The target was the nucleotidyltransferase domain protein from Lentisphaerae bacterium ADurb.BinA184.

Target sequence: MSQMLNERDIQEIVRRIVEVADPERIILFGSYANGTATEDSDVDLLVVTEALVGPREETVRVRRALDPFRVGFDLILCSTEDFEVRRQAKWHIVYEADKTGRLLYDRRGIQPTGAQRVA

Starting nanobody (VHH), numbered sequentially along the chain: QVQLVETGGGLVQAGGSLRLSCVASGGTSSIRMVGWFRQAPGKERDFVAGISWKYGSAYYQDSVKGRFTISRDNAKNTVYLQMNSLKPEDTAVYYCKADVLRRDRGYPIYDVWGRGTLVTVSS

Predicted starting complex, target first:
Amino acid sequence: MSQMLNERDIQEIVRRIVEVADPERIILFGSYANGTATEDSDVDLLVVTEALVGPREETVRVRRALDPFRVGFDLILCSTEDFEVRRQAKWHIVYEADKTGRLLYDRRGIQPTGAQRVA
Amino acid sequence: QVQLVETGGGLVQAGGSLRLSCVASGGTSSIRMVGWFRQAPGKERDFVAGISWKYGSAYYQDSVKGRFTISRDNAKNTVYLQMNSLKPEDTAVYYCKADVLRRDRGYPIYDVWGRGTLVTVSS
Repeated sequence: MSQMLNERDIQEIVRRIVEVADPERIILFGSYANGTATEDSDVDLLVVTEALVGPREETVRVRRALDPFRVGFDLILCSTEDFEVRRQAKWHIVYEADKTGRLLYDRRGIQPTGAQRVA
Repeated sequence: QVQLVETGGGLVQAGGSLRLSCVASGGTSSIRMVGWFRQAPGKERDFVAGISWKYGSAYYQDSVKGRFTISRDNAKNTVYLQMNSLKPEDTAVYYCKADVLRRDRGYPIYDVWGRGTLVTVSS
């Protein structure tokens, strides 16, 4: 049986991605971000890295770090440069993720919007 | 490979309506966003409307908001643009574009464009 992820799971996902990819930003979007997730829902994540030299290799590393979670992940990786350009483009999935998503992690320490602090 | 084909363009009088269709084929599960763009002669290609393939969120350029409606039919892998209250300034070639995620190729997102369909709005 598939299980829905809870907030503890989401924080562990963030920790694992940070460990292997050292991203600038992680954004959760889609059904988990808007509260409509079911047991069959994928987890939609945008992972922004300052430089994305080997996108295939980076994606594999992130997926491998997330294997213990028995859910589907829809991972989008992009560079900071691509993110800044594409977040202005209403026709791009990065725009949707930025506009409707929940910021899970920001390297600069900016508090994620809508998140409660956890010590 | 994802391919997009637009249909539904034509000549219509001001105040009239047209419905454009964009039929997607070839790996459609990889599509994330689909949008309509238009290009009038001598002008840049401008965004008109977009829809999330997966979630159905719709986005519109201000100049068409309230007149145009973008929608999706999952069974037909088709995105529609319903254009009402058309004006001569809506005259353009309309292009369909998709964001495609290719996680198995090491480059996560790229654009696919259709060939376009001409819409002419006469006064």

Structures and outcomes alike were computed rather than measured, so every statement about binding rests on a prediction.

Trial 1 made the replacement R105Y in CDR3 of the binder and was predicted to be beneficial. The arginine had made no lasting contact with the target, whereas the tyrosine packed against target R56, a helix residue. An aromatic ring can lie along an arginine side chain without adding a second positive charge, which may account for the gain. This variant became the working design.

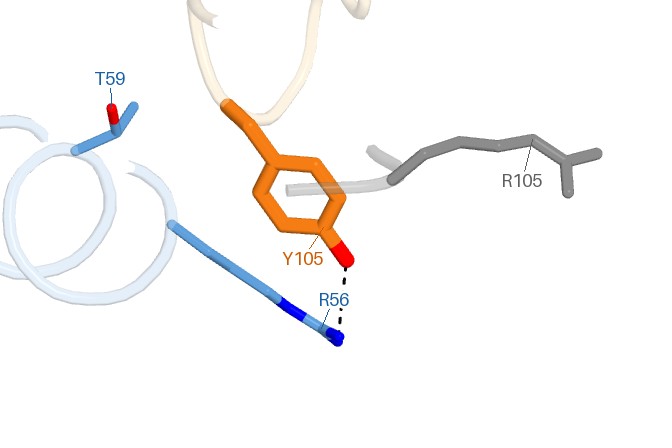
R105Y near target R56 and T59, with the old binder laid onto the new pose; in close-ups, the old side chain is gray, the new one orange and the target's residues blue. In every panel, a dashed line is a polar contact in that particular model; a bond that most other predictions lack is treated as absent in the text.

Trial 2 introduced S52N in CDR2, and computed binding stayed about level. The serine had formed a hydrogen bond with the helical target residue E96. Asparagine kept that bond and also rested against E96, while binder Y107 picked up a contact with target L77. The added contacts brought no evident benefit, and the serine was retained.

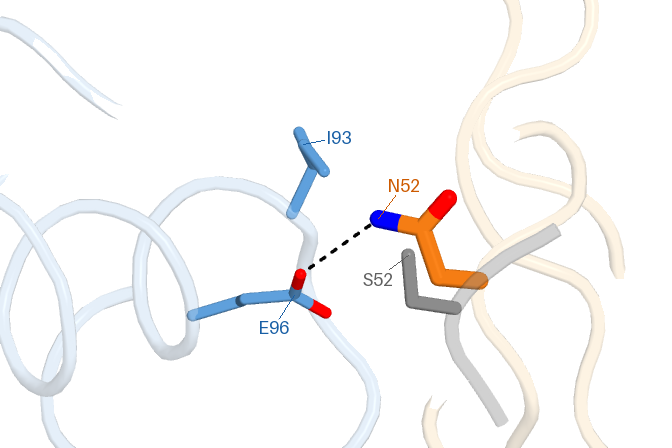
S52N with target I93 and E96.

In trial 3, the CDR1 replacement R32K left the binder less likely to bind, by the model. Both side chains formed a salt bridge with target D74, on a strand, and lay against target I93, so the contacts did not explain the decline. The broader, flat guanidinium group of arginine may have met the carboxylate better than the single amino group of lysine. The working design kept R32.

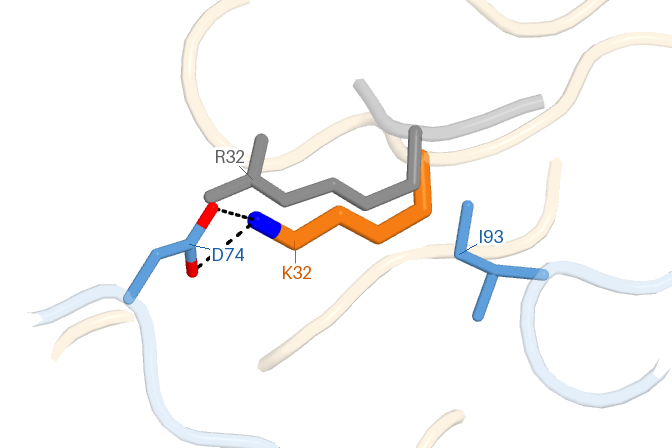
R32K with target D74 and I93.

Trial 4 combined M33Y in CDR1 with L101K and R103N in CDR3, and computed binding went down sharply. The variant could not be placed on the target with any confidence. Beforehand, binder M33 had nestled against target W91, H92 and I93, binder L101 had covered target I76, and binder R103 had lacked a stable partner. A rigid ring at position 33 or a charge at 101 could have disturbed that packing, but no single replacement could be blamed. All three were discarded.

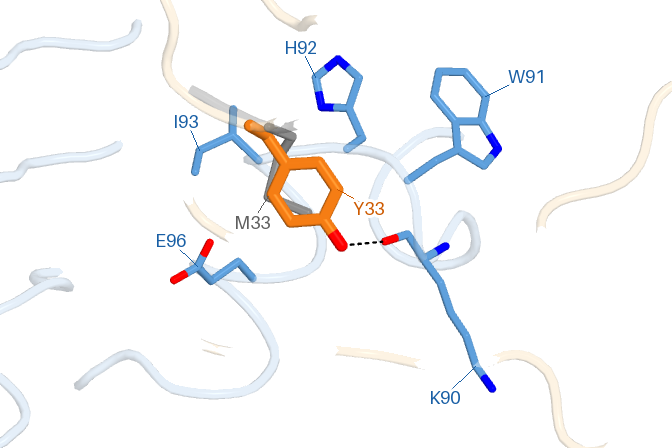
M33Y with target K90, W91, H92, I93 and E96.

Trial 5 changed three consecutive CDR3 residues, Y107S, P108V and I109L, and the set was predicted to be beneficial. Binder Y107 had rested on target C78. The serine instead formed hydrogen bonds with target R63 and the backbone of target L75, and its main chain paired with that of target L77. Binder V108 only grazed target L52, P55 and L77, where the proline had had no consistent contact. Binder L109 lay against target I76, R86 and I93, whereas the isoleucine had met target H92.

Elsewhere, binder D99 gained a salt bridge with target R86, while binder K54 lost one with target D42 and binder Y55 lost its packing on target D44. A smaller residue at 107 and the removal of proline may have let the loop approach the target strand closely enough for backbone bonding, although the individual contributions were not separated. All three replacements entered the working design.

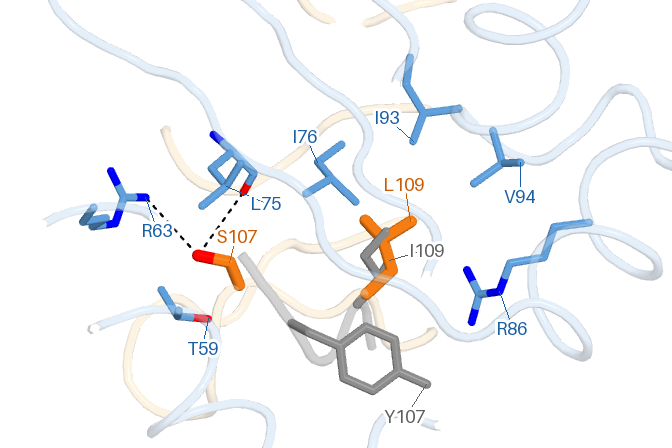
Y107S and I109L with target T59, R63, L75, I76, R86, I93 and V94.

Trial 6 brought together K54Y in CDR2 and S107Y and V108M in CDR3, and was predicted to be strongly deleterious. No reliable bound arrangement emerged. The replacements removed the lysine that had bridged target D44 and D74, the serine bonded to target R63, L75 and L77, and the valine that had brushed the neighboring surface. Lost charge pairing and crowding at the strand were both plausible causes, but the trial could not distinguish them. The working design was unchanged.

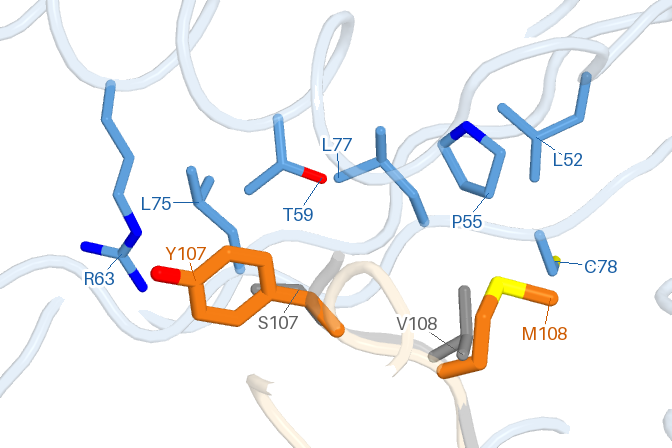
S107Y and V108M with target L52, P55, T59, R63, L75, L77 and C78.

The replacement in trial 7, S52R in CDR2, was predicted to be neutral. In place of the serine's hydrogen bond to target E96, arginine formed salt bridges with target D44 and E96 and packed against target I93 and E96. However, binder K54 exchanged target D44 for D42, and packing around target W91 and H92 was rearranged. The arginine appeared to take over an acidic partner that was already engaged, with no net gain. It was not adopted.

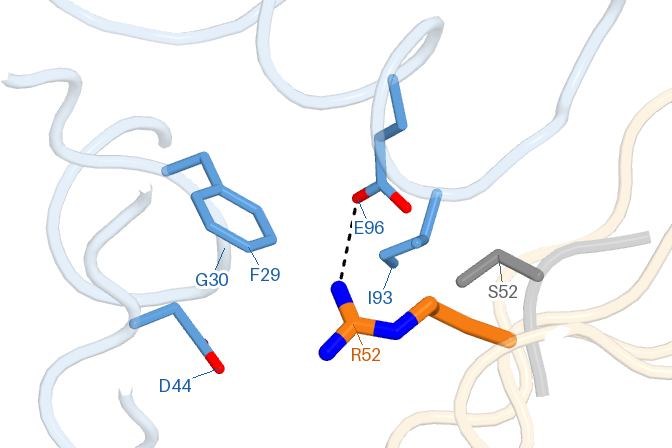
S52R with target F29, G30, D44, I93 and E96.

With L101Y in CDR3, tested in trial 8, the binder was far less likely to bind, by the model. Leucine had sat on the target strand residue I76, but tyrosine made only glancing contact with target D74. Binder M33 also lost its packing on target W91 and H92, and binder D99 lost its salt bridge with target R86. These wider losses suggested that the ring was too bulky for the site and displaced its neighbors. Leucine stayed in the working design.

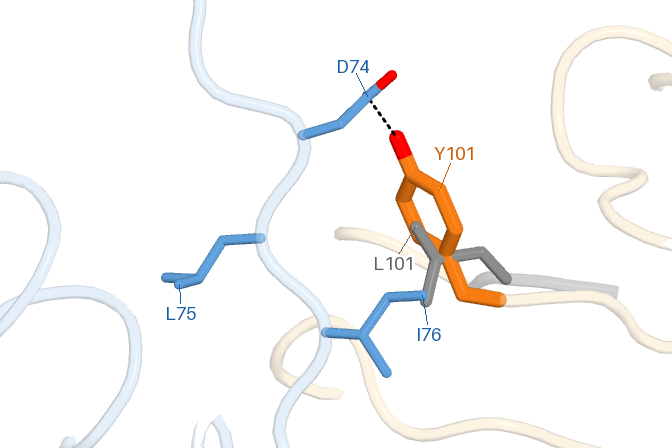
L101Y with target D74, L75 and I76.

Trial 9 removed a CDR3 hydroxyl group through Y105F, and computed binding was essentially unchanged. Both rings made only light contact with target P55 and R56 at this stage, and the loss of a salt bridge between binder R103 and target D74 carried no apparent cost. The hydroxyl therefore seemed dispensable, although tyrosine was retained.

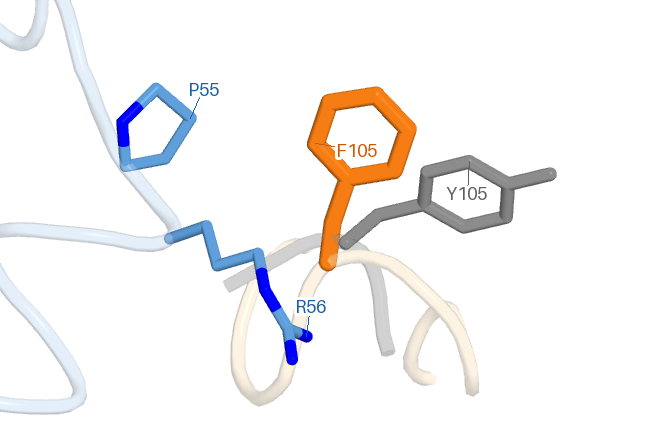
Y105F with target P55 and R56.

Trial 10 placed M33N in CDR1, and computed binding went down. Methionine had spanned target W91, H92 and I93. The shorter asparagine still touched W91 and I93 and formed a hydrogen bond with the W91 backbone, but no longer reached H92. The backbone hydrogen bond from binder Y60 to target K90 also disappeared. A polar amide was probably a poorer match for this largely nonpolar patch than a long, flexible hydrophobic chain, and M33 was kept.

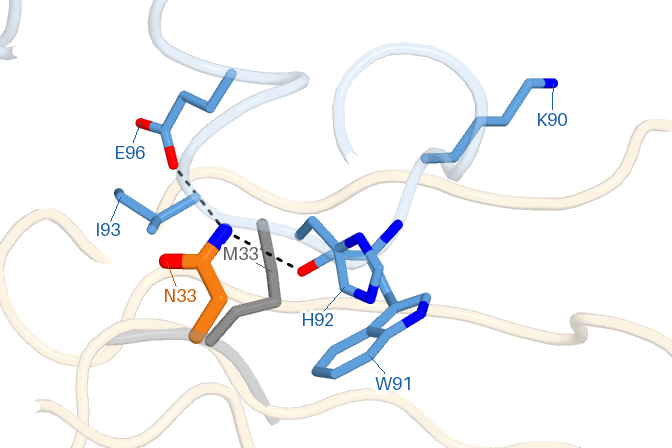
M33N with target K90, W91, H92, I93 and E96.

In trial 11, the CDR3 replacement R103L was predicted to be neutral. The arginine had formed a salt bridge with target D74 while sitting near the like charge of target R63; leucine engaged nothing consistently. Attraction and repulsion may have roughly cancelled, leaving little to lose. Binder K54 and Y55 regained their contacts with target D42 and D44, respectively, and binder M33 slipped off target W91. The working design remained as it was.

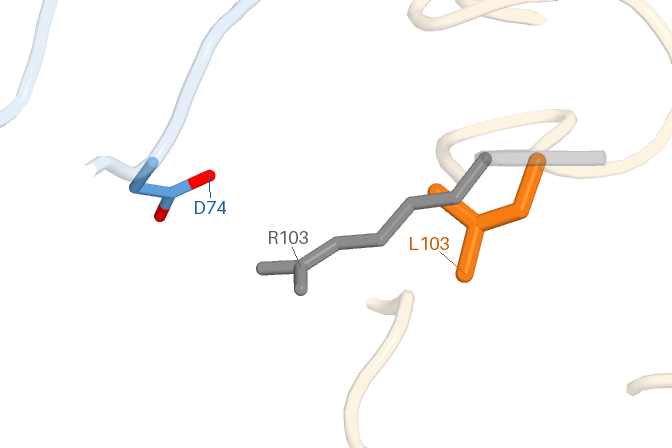
R103L with target D74.

Trial 12 made the replacement R32M in CDR1, which was predicted to be deleterious. Methionine preserved the packing against target I93 but could not form the salt bridge with target D74, and the hydrogen bond between binder S52 and target E96 was lost too. Since lysine had also fallen short, the position appeared to need both the charge and the shape of arginine. R32 was retained.

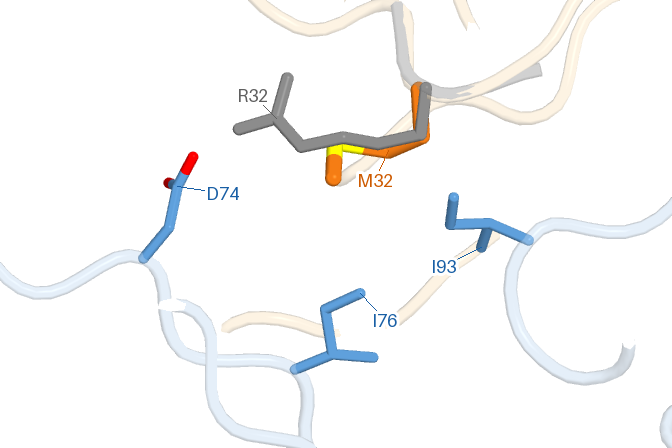
R32M with target D74, I76 and I93.

Trial 13 enlarged the CDR3 ring with Y105W, leaving the binder about as likely to bind, by the model. Like tyrosine, tryptophan only skimmed target P55 and R56. Binder Y55 gained packing on target D44, while binder M33 and R103 lost contacts with target W91 and D74, respectively. The site seemed to accept any of the three aromatic side chains without rewarding extra size, and Y105 stayed.

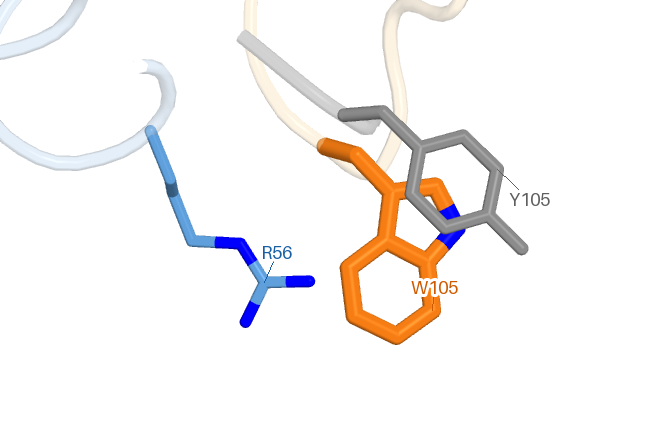
Y105W with target R56.

Trial 14 introduced S52T in CDR2, and computed binding barely moved. Threonine gave up the hydrogen bond to target E96 and instead leaned on target I93 and E96. Binder K54 gained a salt bridge with target D42, while those from binder D99 to target R86 and from binder R103 to target D74 were lost. The hydrogen bond at position 52 thus appeared replaceable by modest packing. Serine was kept.

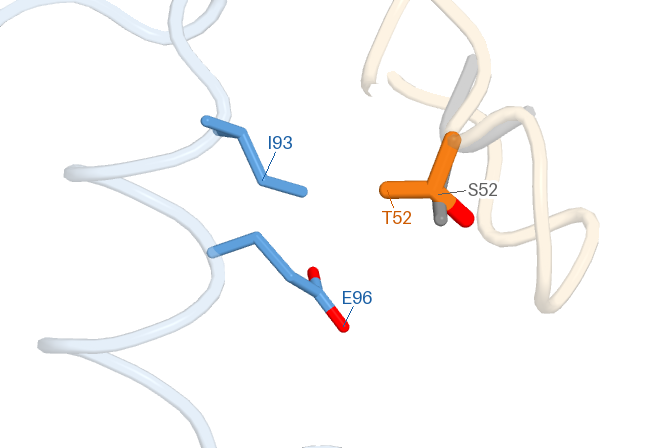
S52T with target I93 and E96.

In trial 15, G106R was introduced in CDR3, and computed binding went up. The backbone hydrogen bond at this position moved from target T59 to target R63, both in a helix. Binder D104 gained a salt bridge with target R56, and binder Y105 settled more fully against target P55 and R56. Binder R103 no longer sat near target R63, although binder L101 left target I76 and binder D99 lost its bridge to target R86. The new side chain had no evident partner, so the benefit probably came from a repositioning of the loop. This variant became the working design.

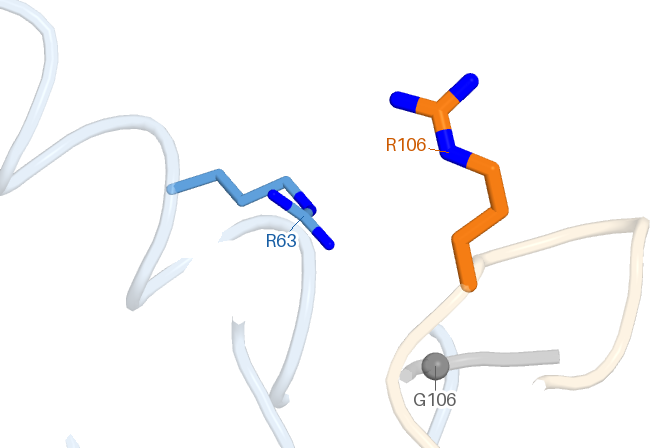
G106R with target R63, the old binder laid onto the new pose.

Trial 16 restored the starting CDR3 residue through Y105R and was predicted to be deleterious. Tyrosine had by now been lying across target P55, R56 and T59. Arginine instead touched target V60 and made a backbone hydrogen bond to target T59. The salt bridge from binder D104 to target R56 was lost, and binder S107 switched its hydrogen bonding from target T59 to R63 and L75. As in trial 1, a ring seemed to suit this arginine-bearing helix better than a positive charge did, and Y105 was retained.

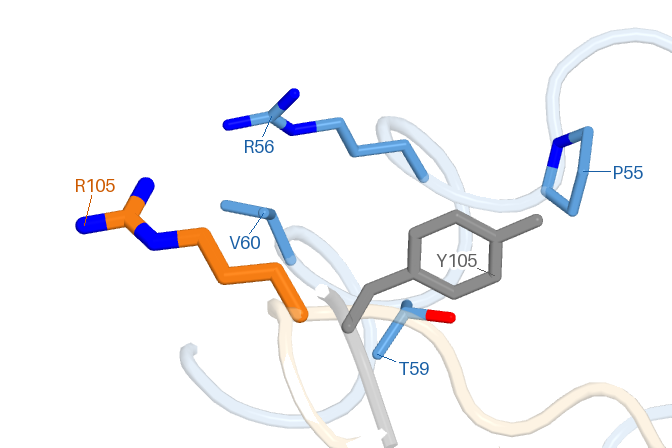
Y105R with target P55, R56, T59 and V60.

Trial 17 tested S52N in CDR2 on the updated working design, and the prediction was again neutral. Asparagine kept the hydrogen bond to target E96 and packed against that residue, as did binder Y59, while binder M33 and D99 lost their contacts with target H92. The tolerance of position 52 had evidently survived the changes in CDR3. Serine remained.

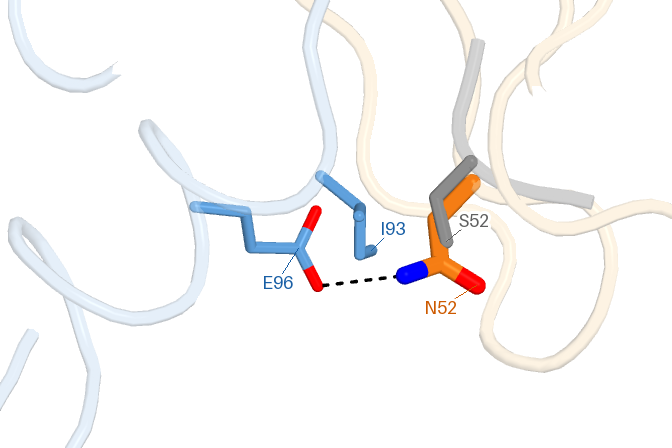
S52N with target I93 and E96.

After the CDR3 replacement R106S in trial 18, the binder was less likely to bind, by the model. Serine packed against target P55 and R56, and its backbone bonded to target T59, as the glycine's had, rather than to target R63. Binder D104 lost its salt bridge with target R56, Y105 lost its packing on target P55, and S107 exchanged a hydrogen bond to target T59 for one to the target L75 backbone. Arginine therefore seemed to support a loop arrangement that neither small residue maintained, and R106 was kept.

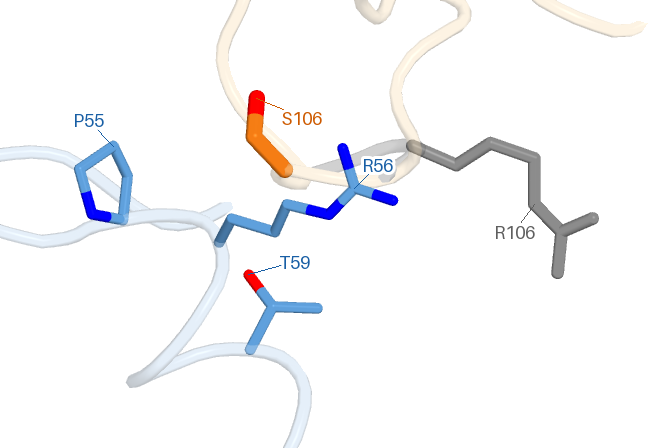
R106S with target P55, R56 and T59, the old binder laid onto the new pose.

The best design overall was the one from trial 15, which carried R105Y, G106R, Y107S, P108V and I109L, all in CDR3. By the model, it was far more likely to bind than the starting nanobody, and its interface was predicted with confidence.

Final sequence: QVQLVETGGGLVQAGGSLRLSCVASGGTSSIRMVGWFRQAPGKERDFVAGISWKYGSAYYQDSVKGRFTISRDNAKNTVYLQMNSLKPEDTAVYYCKADVLRRDYRSVLYDVWGRGTLVTVSS

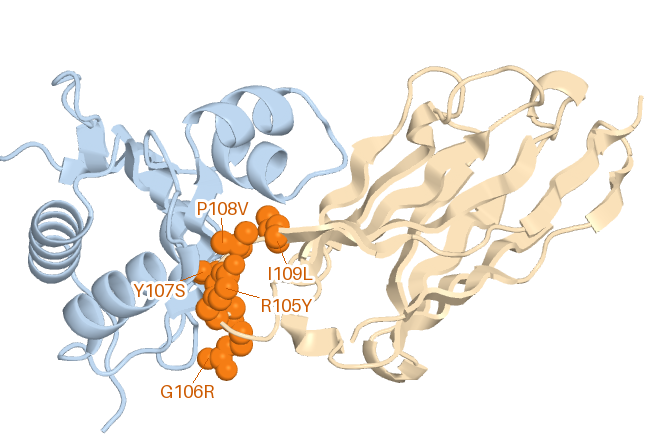
The whole final complex, with the target in pale blue, the binder in pale orange and the side chains that differ from the start as orange spheres.

The predictions favored a binder that engaged three regions of this target. At the acidic residues D44 and D74, they favored positive side chains: arginine specifically at binder position 32, accompanied by K54, which was never replaced on its own. Across target K90 to E96, they favored nonpolar and aromatic packing, with methionine at binder position 33. Framework residues F37 and F47 and CDR2 residue Y59 also packed there, and binder Y60 and D99 supplied hydrogen bonds, although none of these five was varied.

Along the target helix from P55 to R63 and the strand from L75 to L77, the predictions favored an aromatic ring at binder position 105 and arginine at 106, with binder D104 paired to target R56. They also favored S107, V108 and L109 as a group, which placed the binder backbone against target L77 and a leucine on target I76. Binder positions 52 and 103 tolerated the single replacements tried but offered no predicted gain.

The replacements to avoid, by the model, were lysine or methionine at binder position 32, asparagine at 33, arginine at 105, serine at 106 and, above all, tyrosine at 101. The two combinations that put tyrosine at 33 or at 54 and 107 were also strongly disfavored, though their individual replacements could not be judged.